Nanobody variants against a phosphinothricin acetyltransferase

The surface covered by this nanobody (VHH) was a largely helical patch on phosphinothricin acetyltransferase from Aeromonadales, where hydrophobic side chains lay among charged ones and next to a polar loop. All structures and binding outcomes here were predicted by computer, and none was measured in an experiment.

Target sequence: MIRKATLDDVASINKIYNHEVINTTVTFDTQPRDESAGIKWFLAHNDSNHPIFVAVIEDLVVGYCSLSPYRFLDAYAQTVEISLYVHKDFRKQGIGRELCRYVLDYAKNRDDIHNIIAVITTDNDKSINLFKSFDFEDGGTIPQTGKKFGKLLSITNLYKII

Starting binder sequence: EVQLVESGGGQVETGGSLRLSCQASGSFDSIDVSAWFRQRPGKEREFVATIWKEDGKITYGSSVKGRFTISRDNAKSTVYLQMNSLKPEDTAVYYCYALTKKDDSWGQGTQVTVSS

Structure prediction before any mutation:
């Protein structure tokens, strides 16, 4: 089941996100979110153009997908950044694809979202291929933009105009 | 930048009521989300209540739902927390929080003490 997130989901979202912060390069964040930081992250979203959706199986949050502000200036208000995370034990079950489809359909039904941007670690082929399967276009690779685990890492930008 | 000043804290007996006020100076209209947090003795700061400007949506922490009410008064640039049926475990420093598109702000806190 996919539904909008509530504050009660923040602990589960944090757990999913923090696993990736600590163990992978799929986010360049190096500091796990504590409870307060997770709540502040949630409050920066809304029920309109910056939603958070969760996938739930038997009352367990197994993934989430969010649309966030791309940049602060008002000129960017119609541009959002998409983020998608699936619990490590629930991958390869189509959850990521269903979340992405659901959120893209949500965005298409709004009049205040025009460009959806995914910023992905360049070696994350599975994520890149997933977004390309939803007709995201290549927005370019910027090399050596981050550093994590003592290694320089690159980003690949993908975008979808709706 | 938004500055926040809490007031209305104090001492009250179990079962009593208090109303906290959070007055914003500066750009009240720039505040997208207003919230109350609290810090109980020896605990981390925890969420109490929030109200969104855009649609007026309200959410409460599970421990206060049904007893506390958040509201806003645009004319007075003020957010309120009405606390009813107070319990000793509601004893805490209460903080007002405001989120804009660019940044966030915290008040200095107001002490609420609930005696048995």
């Amino acid at each position: 089941m996919i539904r909008k997130a509530t504050l009660d989901d923040v602990a589960s979202i944090n757990k999913i996100y923090n696993h990736e912060v600590i163990n992978t390069t799929v986010t360049f964040d190096t500091q796990p979110r504590d409870e307060s930081a997770g709540i502040k992250w949630f409050l920066a979203h809304n029920d309109s153009n910056h939603p958070i959706f969760v996938a739930v199986i038997e009352d367990l949050v197994v993934g989430y997908c969010s649309l966030s502000p791309y940049r602060f200036l008002d000129a960017y208000a119609q541009t959002v950044e998409i983020s998608l995370y699936v619990h490590k034990d629930f991958r390869k079950q189509g959850i990521g694809r269903e979340l992405c489809r659901y959120v893209l359909d949500y965005a298409k039904n709004r009049d205040d979202i025009h460009n959806i941007i995914a910023v992905i670690t360049t070696d994350n082929d599975k994520s890149i291929n997933l977004f390309k399967s939803f007709d995201f276009e290549d927005g370019g690779t910027i090399p050596q933009t981050g550093k994590k685990f003592g290694k320089l890492l690159s980003i690949t930008n993908l975008y979808k105009i709706i | 930048e938004v500055q926040l000043v809490e007031s209305g804290g104090g001492q009250v007996e179990t079962g009593g009521s208090l109303r906290l006020s959070c007055q914003a100076s500066g750009s009240f209209d720039s505040i997208d989300v207003s919230a109350w947090f609290r810090q109980r003795p020896g605990k981390e700061r925890e969420f109490v209540a929030t109200i969104w400007k855009e649609d007026g949506k309200i959410t409460y922490g599970s421990s206060v739902k049904g007893r506390f009410t958040i509201s806003r008064d645009n004319a007075k640039s003020t957010v309120y927390l009405q606390m009813n049926s107070l319990k000793p475990e509601d004893t805490a420093v209460y903080y007002c929080y405001a989120l804009t598109k660019k940044d966030d702000s915290w008040g200095q806190g107001t002490q609420v003490t609930v005696s048995s």

Numbering runs sequentially along each chain and follows no antibody scheme. In the starting model, the target's Leu43 was surrounded by binder Val33, Phe37, Thr50, Trp52, Tyr97 and Leu99, while binder Phe47 rested against target Leu7 and Ile39. Salt bridges joined binder Lys57 to target Asp47 and binder Asp104 to target Lys40. Each variant was made from, and compared with, the best design up to that point, called the working design.

Variant 1. With p.Trp52Ser in CDR2, predicted affinity rose. The tryptophan had rested on target Leu43, whereas serine made no lasting contact with the target. Elsewhere, binder Trp106 came to lie against target Lys40. The bulky ring may have hindered the seating of the binder more than its own contact helped. This variant became the working design.

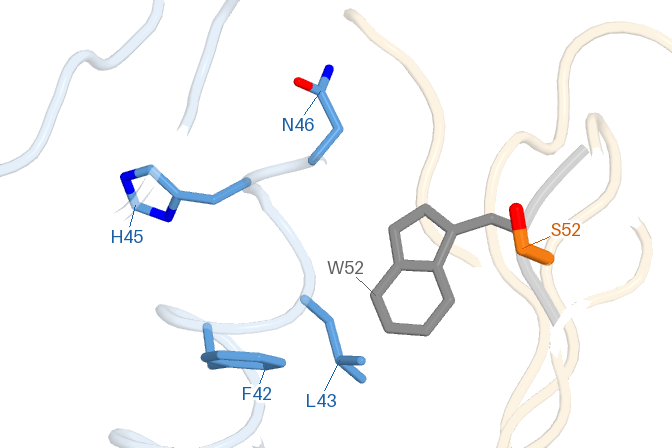
The p.Trp52Ser replacement, with the old side chain in gray, the new one in orange, and target Phe42, Leu43, His45 and Asn46 in blue. Dashes in these pictures mark polar contacts in a single prediction; the text counts only contacts that most of the models share.

Variant 2. Predicted affinity fell steeply with p.Leu99Val in CDR3. Leucine had covered Leu43 and Ala44 on the target helix, but with valine the binder could not be placed reliably. The shorter side chain may have failed to reach the helix, although there was no dependable structure to confirm this. Leu99 was kept.

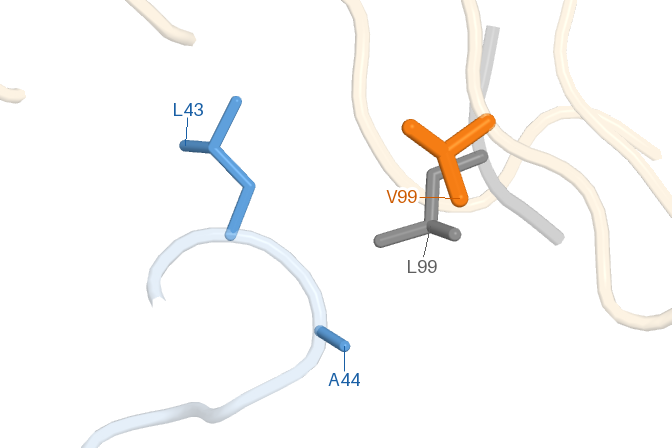
The p.Leu99Val replacement beside target Leu43 and Ala44.

Variant 3. The CDR2 replacement p.Ser52Arg was superior by the score. Where serine had held no stable contact, arginine formed hydrogen bonds to the backbone of target Leu43 and His45 and lay against Asn46. Backbone carbonyls are often exposed where a helix gives way to a loop, and a long side chain tipped with hydrogen-bond donors probably suited that setting. Arg52 was carried forward.

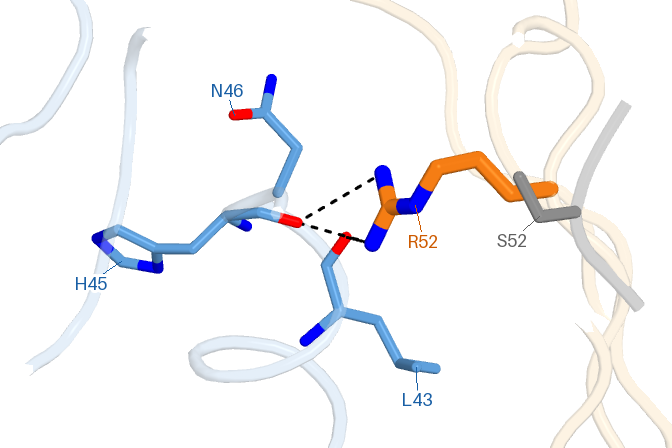
Close-up of p.Ser52Arg with target Leu43, His45 and Asn46.

Variant 4. In CDR3, p.Leu99Ile was inferior by the score and was dropped. Isoleucine touched target Leu43 and Ala44 just as leucine had, and binder Phe37 gained contact with Leu43, so the contacts alone did not explain the loss. Both isoleucine and valine branch next to the backbone, which suggested that this shape fitted the site less well than leucine's.

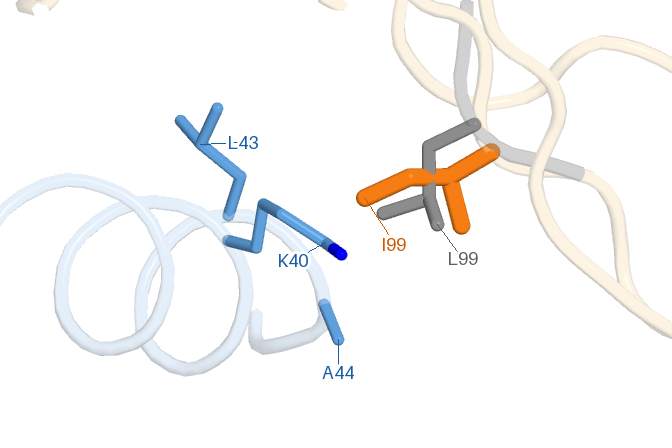
Target Lys40, Leu43 and Ala44 around the p.Leu99Ile replacement.

Variant 5. The replacement p.Val33Ser in CDR1 brought a large fall in predicted affinity. Valine had sat against target Leu43, which the smaller, polar serine only grazed. Binder Arg52 also lost its hydrogen bonds to the backbone of target Leu43 and His45 and paired with target Asp47 instead. Val33, which stayed, seemed both to supply hydrophobic contact and to help position the arginine.

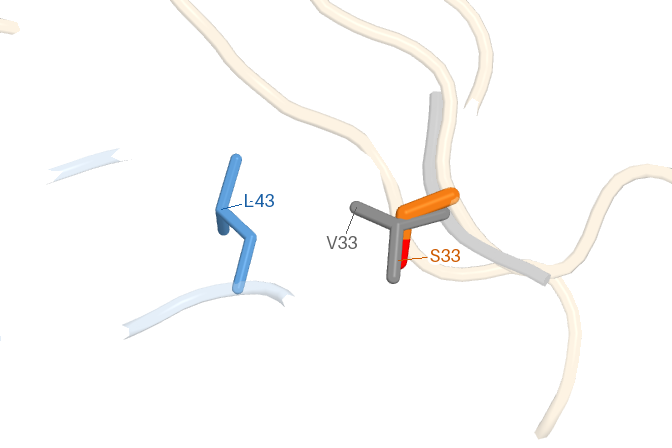
The p.Val33Ser replacement next to target Leu43.

Variant 6. With p.Thr59Met in CDR2, predicted affinity rose sharply. Threonine had reached only Leu7 on the target; methionine kept that contact and extended to Phe42. Its longer, flexible, nonpolar side chain probably covered the hydrophobic surface between these helical residues more fully. Met59 joined Arg52 in the working design.

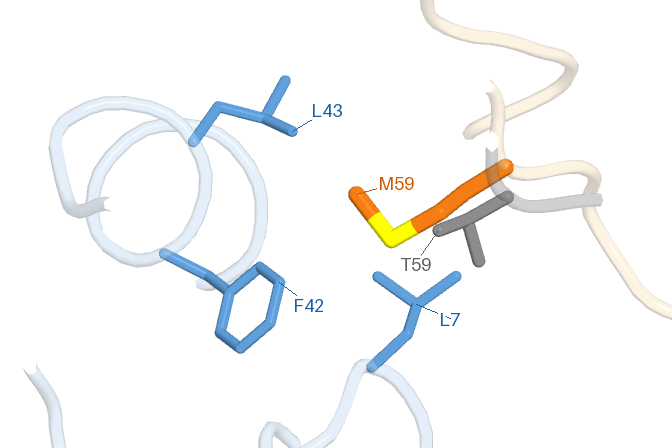
Close-up of p.Thr59Met with target Leu7, Phe42 and Leu43.

Variant 7. Predicted affinity fell when p.Lys102Glu reversed a charge in CDR3. Lysine had lain against Phe72 in a target loop, and glutamate hardly reached it. A lysine can offer an aromatic ring both a hydrocarbon stretch and a positive charge, so the shorter, negative side chain was plausibly a poorer partner. The replacement was not kept.

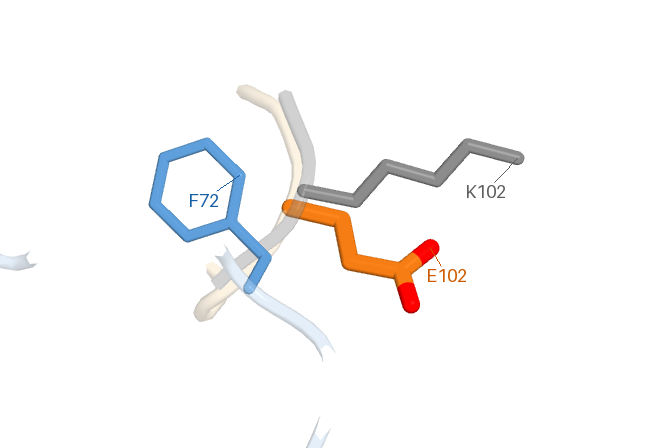
The p.Lys102Glu replacement beside target Phe72.

Variant 8. At the same position, p.Lys102Phe was inferior to the working design by the score. Phenylalanine preserved the contact with target Phe72, and the neighbouring binder Lys101 gained a salt bridge to target Asp74. Nothing in these contacts accounted for the decline, though the ring may have been an incomplete substitute for a flexible, positive side chain. Lys102 remained.

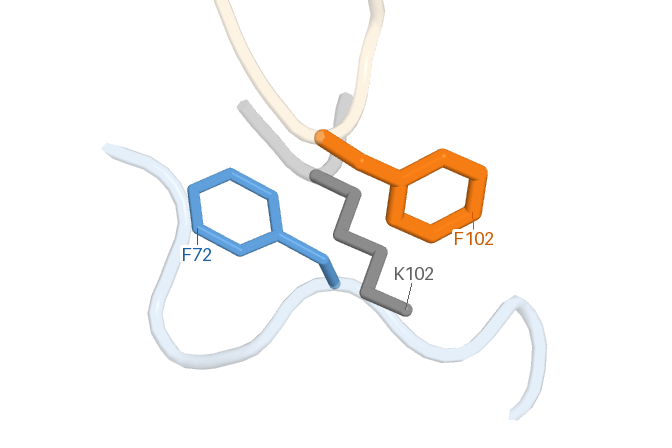
Target Phe72 shown with the p.Lys102Phe replacement.

Variant 9. The variant carrying p.Arg52His in CDR2 was far inferior by the score and was set aside. Arginine's hydrogen bonds to the backbone of target Leu43 and His45 gave way to a faint touch on those residues, and the contact with target Asn46 disappeared. Histidine can donate hydrogen bonds, but it was probably too short to deliver them here.

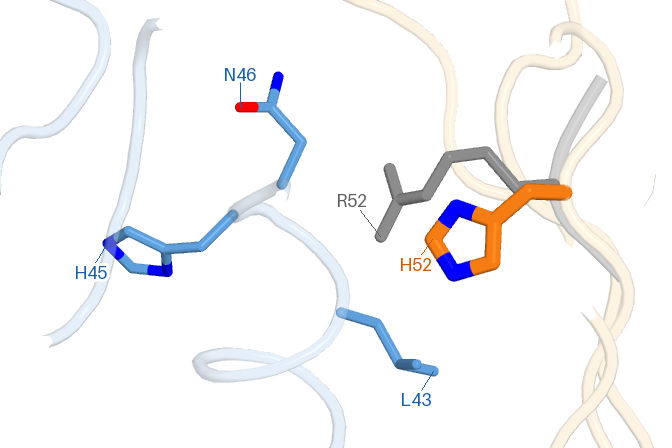
Close-up of p.Arg52His with target Leu43, His45 and Asn46.

Variant 10. After p.Lys101Leu in CDR3, predicted affinity fell. Lysine had only brushed target Phe72 and Asp74, whereas leucine settled against Phe72, and binder Leu99 gained contact with target Leu43. The added packing therefore brought no net benefit. Losing a positive charge near Asp74 may have outweighed it, and Lys101 was retained.

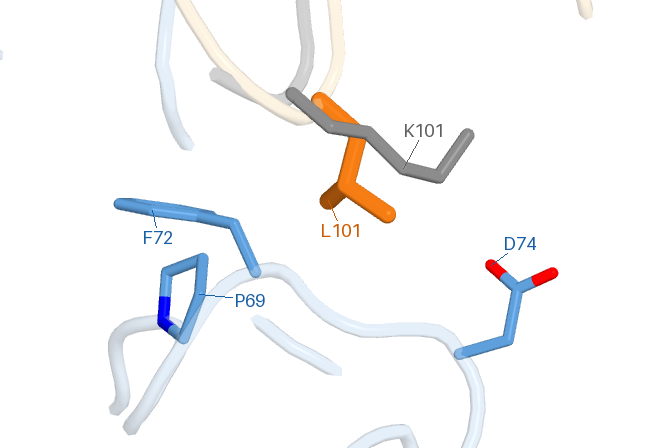
The p.Lys101Leu replacement with target Pro69, Phe72 and Asp74.

Variant 11. A steep fall in predicted affinity followed p.Asp104Arg in CDR3. Aspartate had formed a salt bridge with target Lys40, and the arginine variant yielded no trustworthy binding arrangement. The charge reversal presumably removed an attraction and set one positive group against another. The working design kept Asp104.

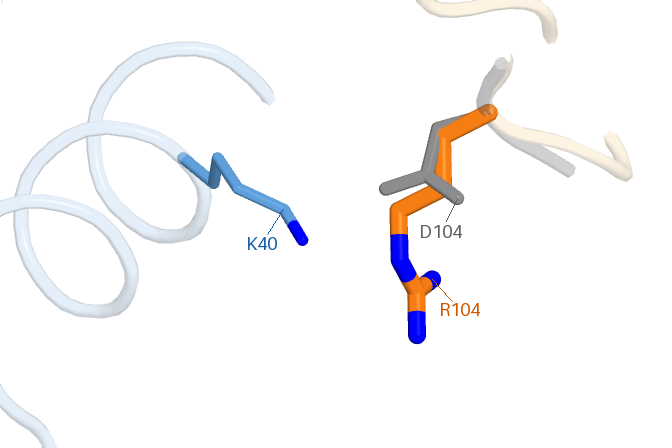
The p.Asp104Arg variant overlaid on the earlier design's pose, with target Lys40.

Variant 12. The CDR3 replacement p.Lys102Tyr proved inferior by the score and was discarded. Like lysine, tyrosine rested on target Phe72, while binder Lys101 gained contact with that ring and a salt bridge to target Asp74. As with phenylalanine, the contacts left the loss unexplained, and adding a hydroxyl did not make an aromatic side chain the equal of lysine.

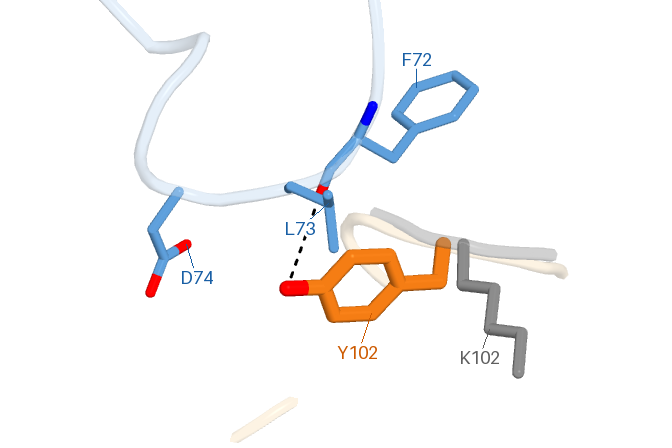
Close-up of p.Lys102Tyr with target Phe72, Leu73 and Asp74.

Variant 13. Predicted affinity fell with p.Tyr97Phe, which removed a hydroxyl from CDR3. Both rings lay against target Lys40, so no change in contacts marked the loss. The hydroxyl may have served in polar interactions or in supporting the binder's own loop, but this was conjecture. Tyr97 stayed.

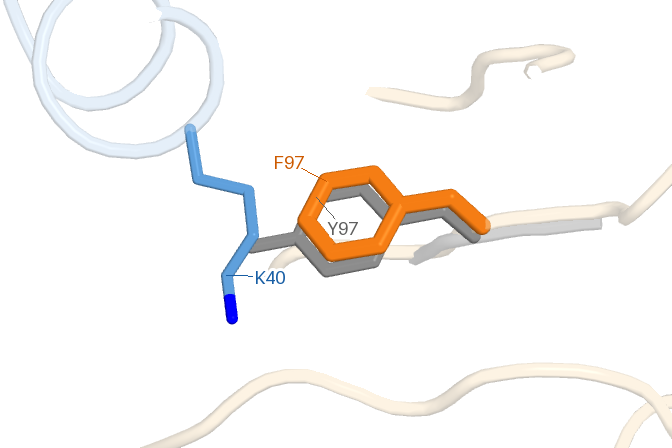
The p.Tyr97Phe replacement next to target Lys40.

Variant 14. In CDR1, p.Val33Ile was far inferior by the score. Isoleucine still met target Leu43, but binder Lys102 lost its contact with target Phe72. The extra carbon may have crowded a snug site and shifted the binder. Together with the serine result, this pointed to a narrow preference for a nonpolar side chain of valine's size, and Val33 was kept.

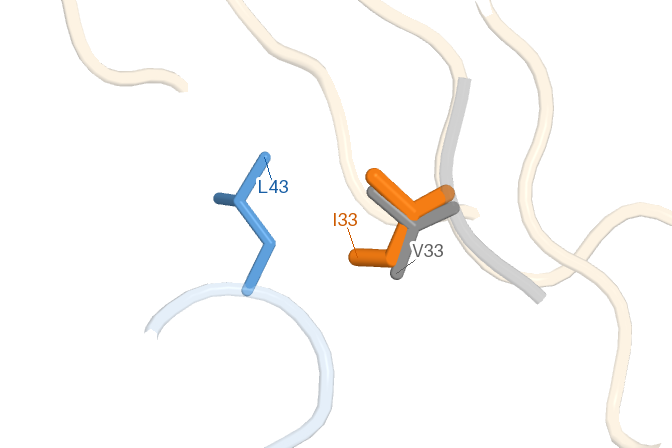
Target Leu43 shown with the p.Val33Ile replacement.

Variant 15. With p.Arg52Asp in CDR2, predicted affinity fell a long way. Aspartate held no persistent contact, forfeiting arginine's hydrogen bonds to target Leu43 and His45 and its packing against Asn46. Binder Leu99 gained contact with target Leu43, but this did not compensate. A short, negative side chain was presumably unable to reach or donate to the backbone carbonyls. Arg52 remained.

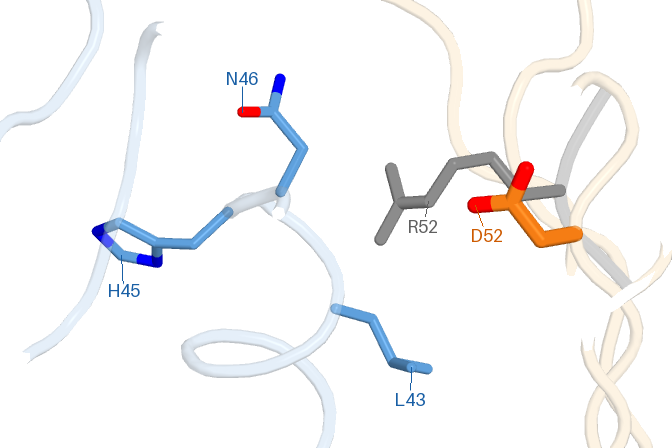
Close-up of p.Arg52Asp with target Leu43, His45 and Asn46.

Variant 16. The variant with p.Asp104Ser in CDR3 was greatly inferior by the score and was not adopted. Neutral serine could not reproduce the salt bridge to target Lys40, and the model settled on no reliable complex. Since serine and arginine both fared so poorly, loss of the negative charge was a likelier common cause than repulsion.

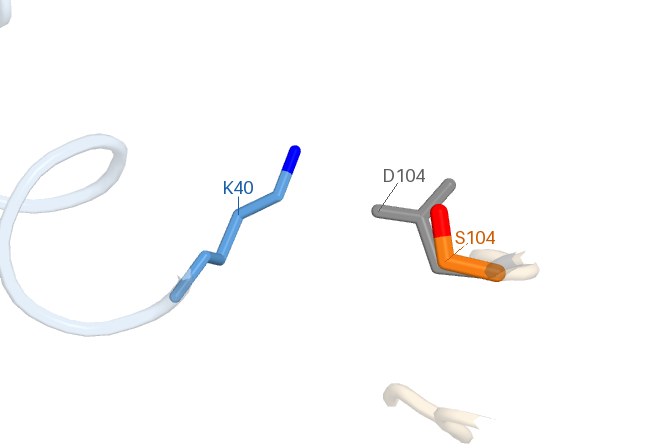
The p.Asp104Ser replacement beside target Lys40.

The best design overall was variant 6, which differed from the start by p.Trp52Arg/p.Thr59Met. It was far superior to the starting binder by the score, and its interface was modelled with confidence.

Final binder sequence: EVQLVESGGGQVETGGSLRLSCQASGSFDSIDVSAWFRQRPGKEREFVATIRKEDGKIMYGSSVKGRFTISRDNAKSTVYLQMNSLKPEDTAVYYCYALTKKDDSWGQGTQVTVSS

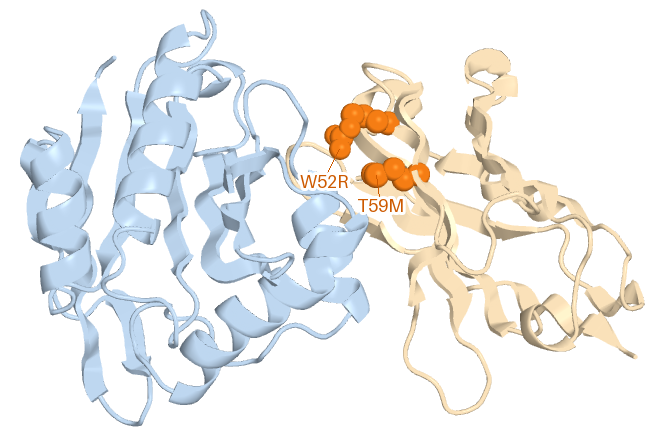
The whole final complex, with the target in pale blue, the binder in pale orange, and the side chains changed by p.Trp52Arg/p.Thr59Met as orange spheres.

The predictions favored a binder that fitted closely around the target helix bearing Lys40, Leu43 and Ala44. That meant a small nonpolar valine at binder position 33, leucine at 99, and an acidic side chain at 104 to pair with Lys40, with tyrosine preferred to phenylalanine at 97. The retained gains came from long side chains matched to their surroundings: arginine at 52 donated hydrogen bonds to the target backbone at the helix end, and methionine at 59 spanned target Leu7 and Phe42. Binder Phe37, Phe47, Thr50, Lys57 and Trp106 also formed part of the interface but were never varied.

The predictions weighed most heavily against removing the negative charge at binder position 104, exchanging Arg52 for the shorter histidine or aspartate, putting serine or isoleucine at 33, and shortening Leu99 to valine. Isoleucine at 99 cost less, as did replacing the lysines at 101 and 102 near target Phe72 and Asp74. Those lysines were still preferred to every alternative tried, even hydrophobic or aromatic ones that brought extra contacts.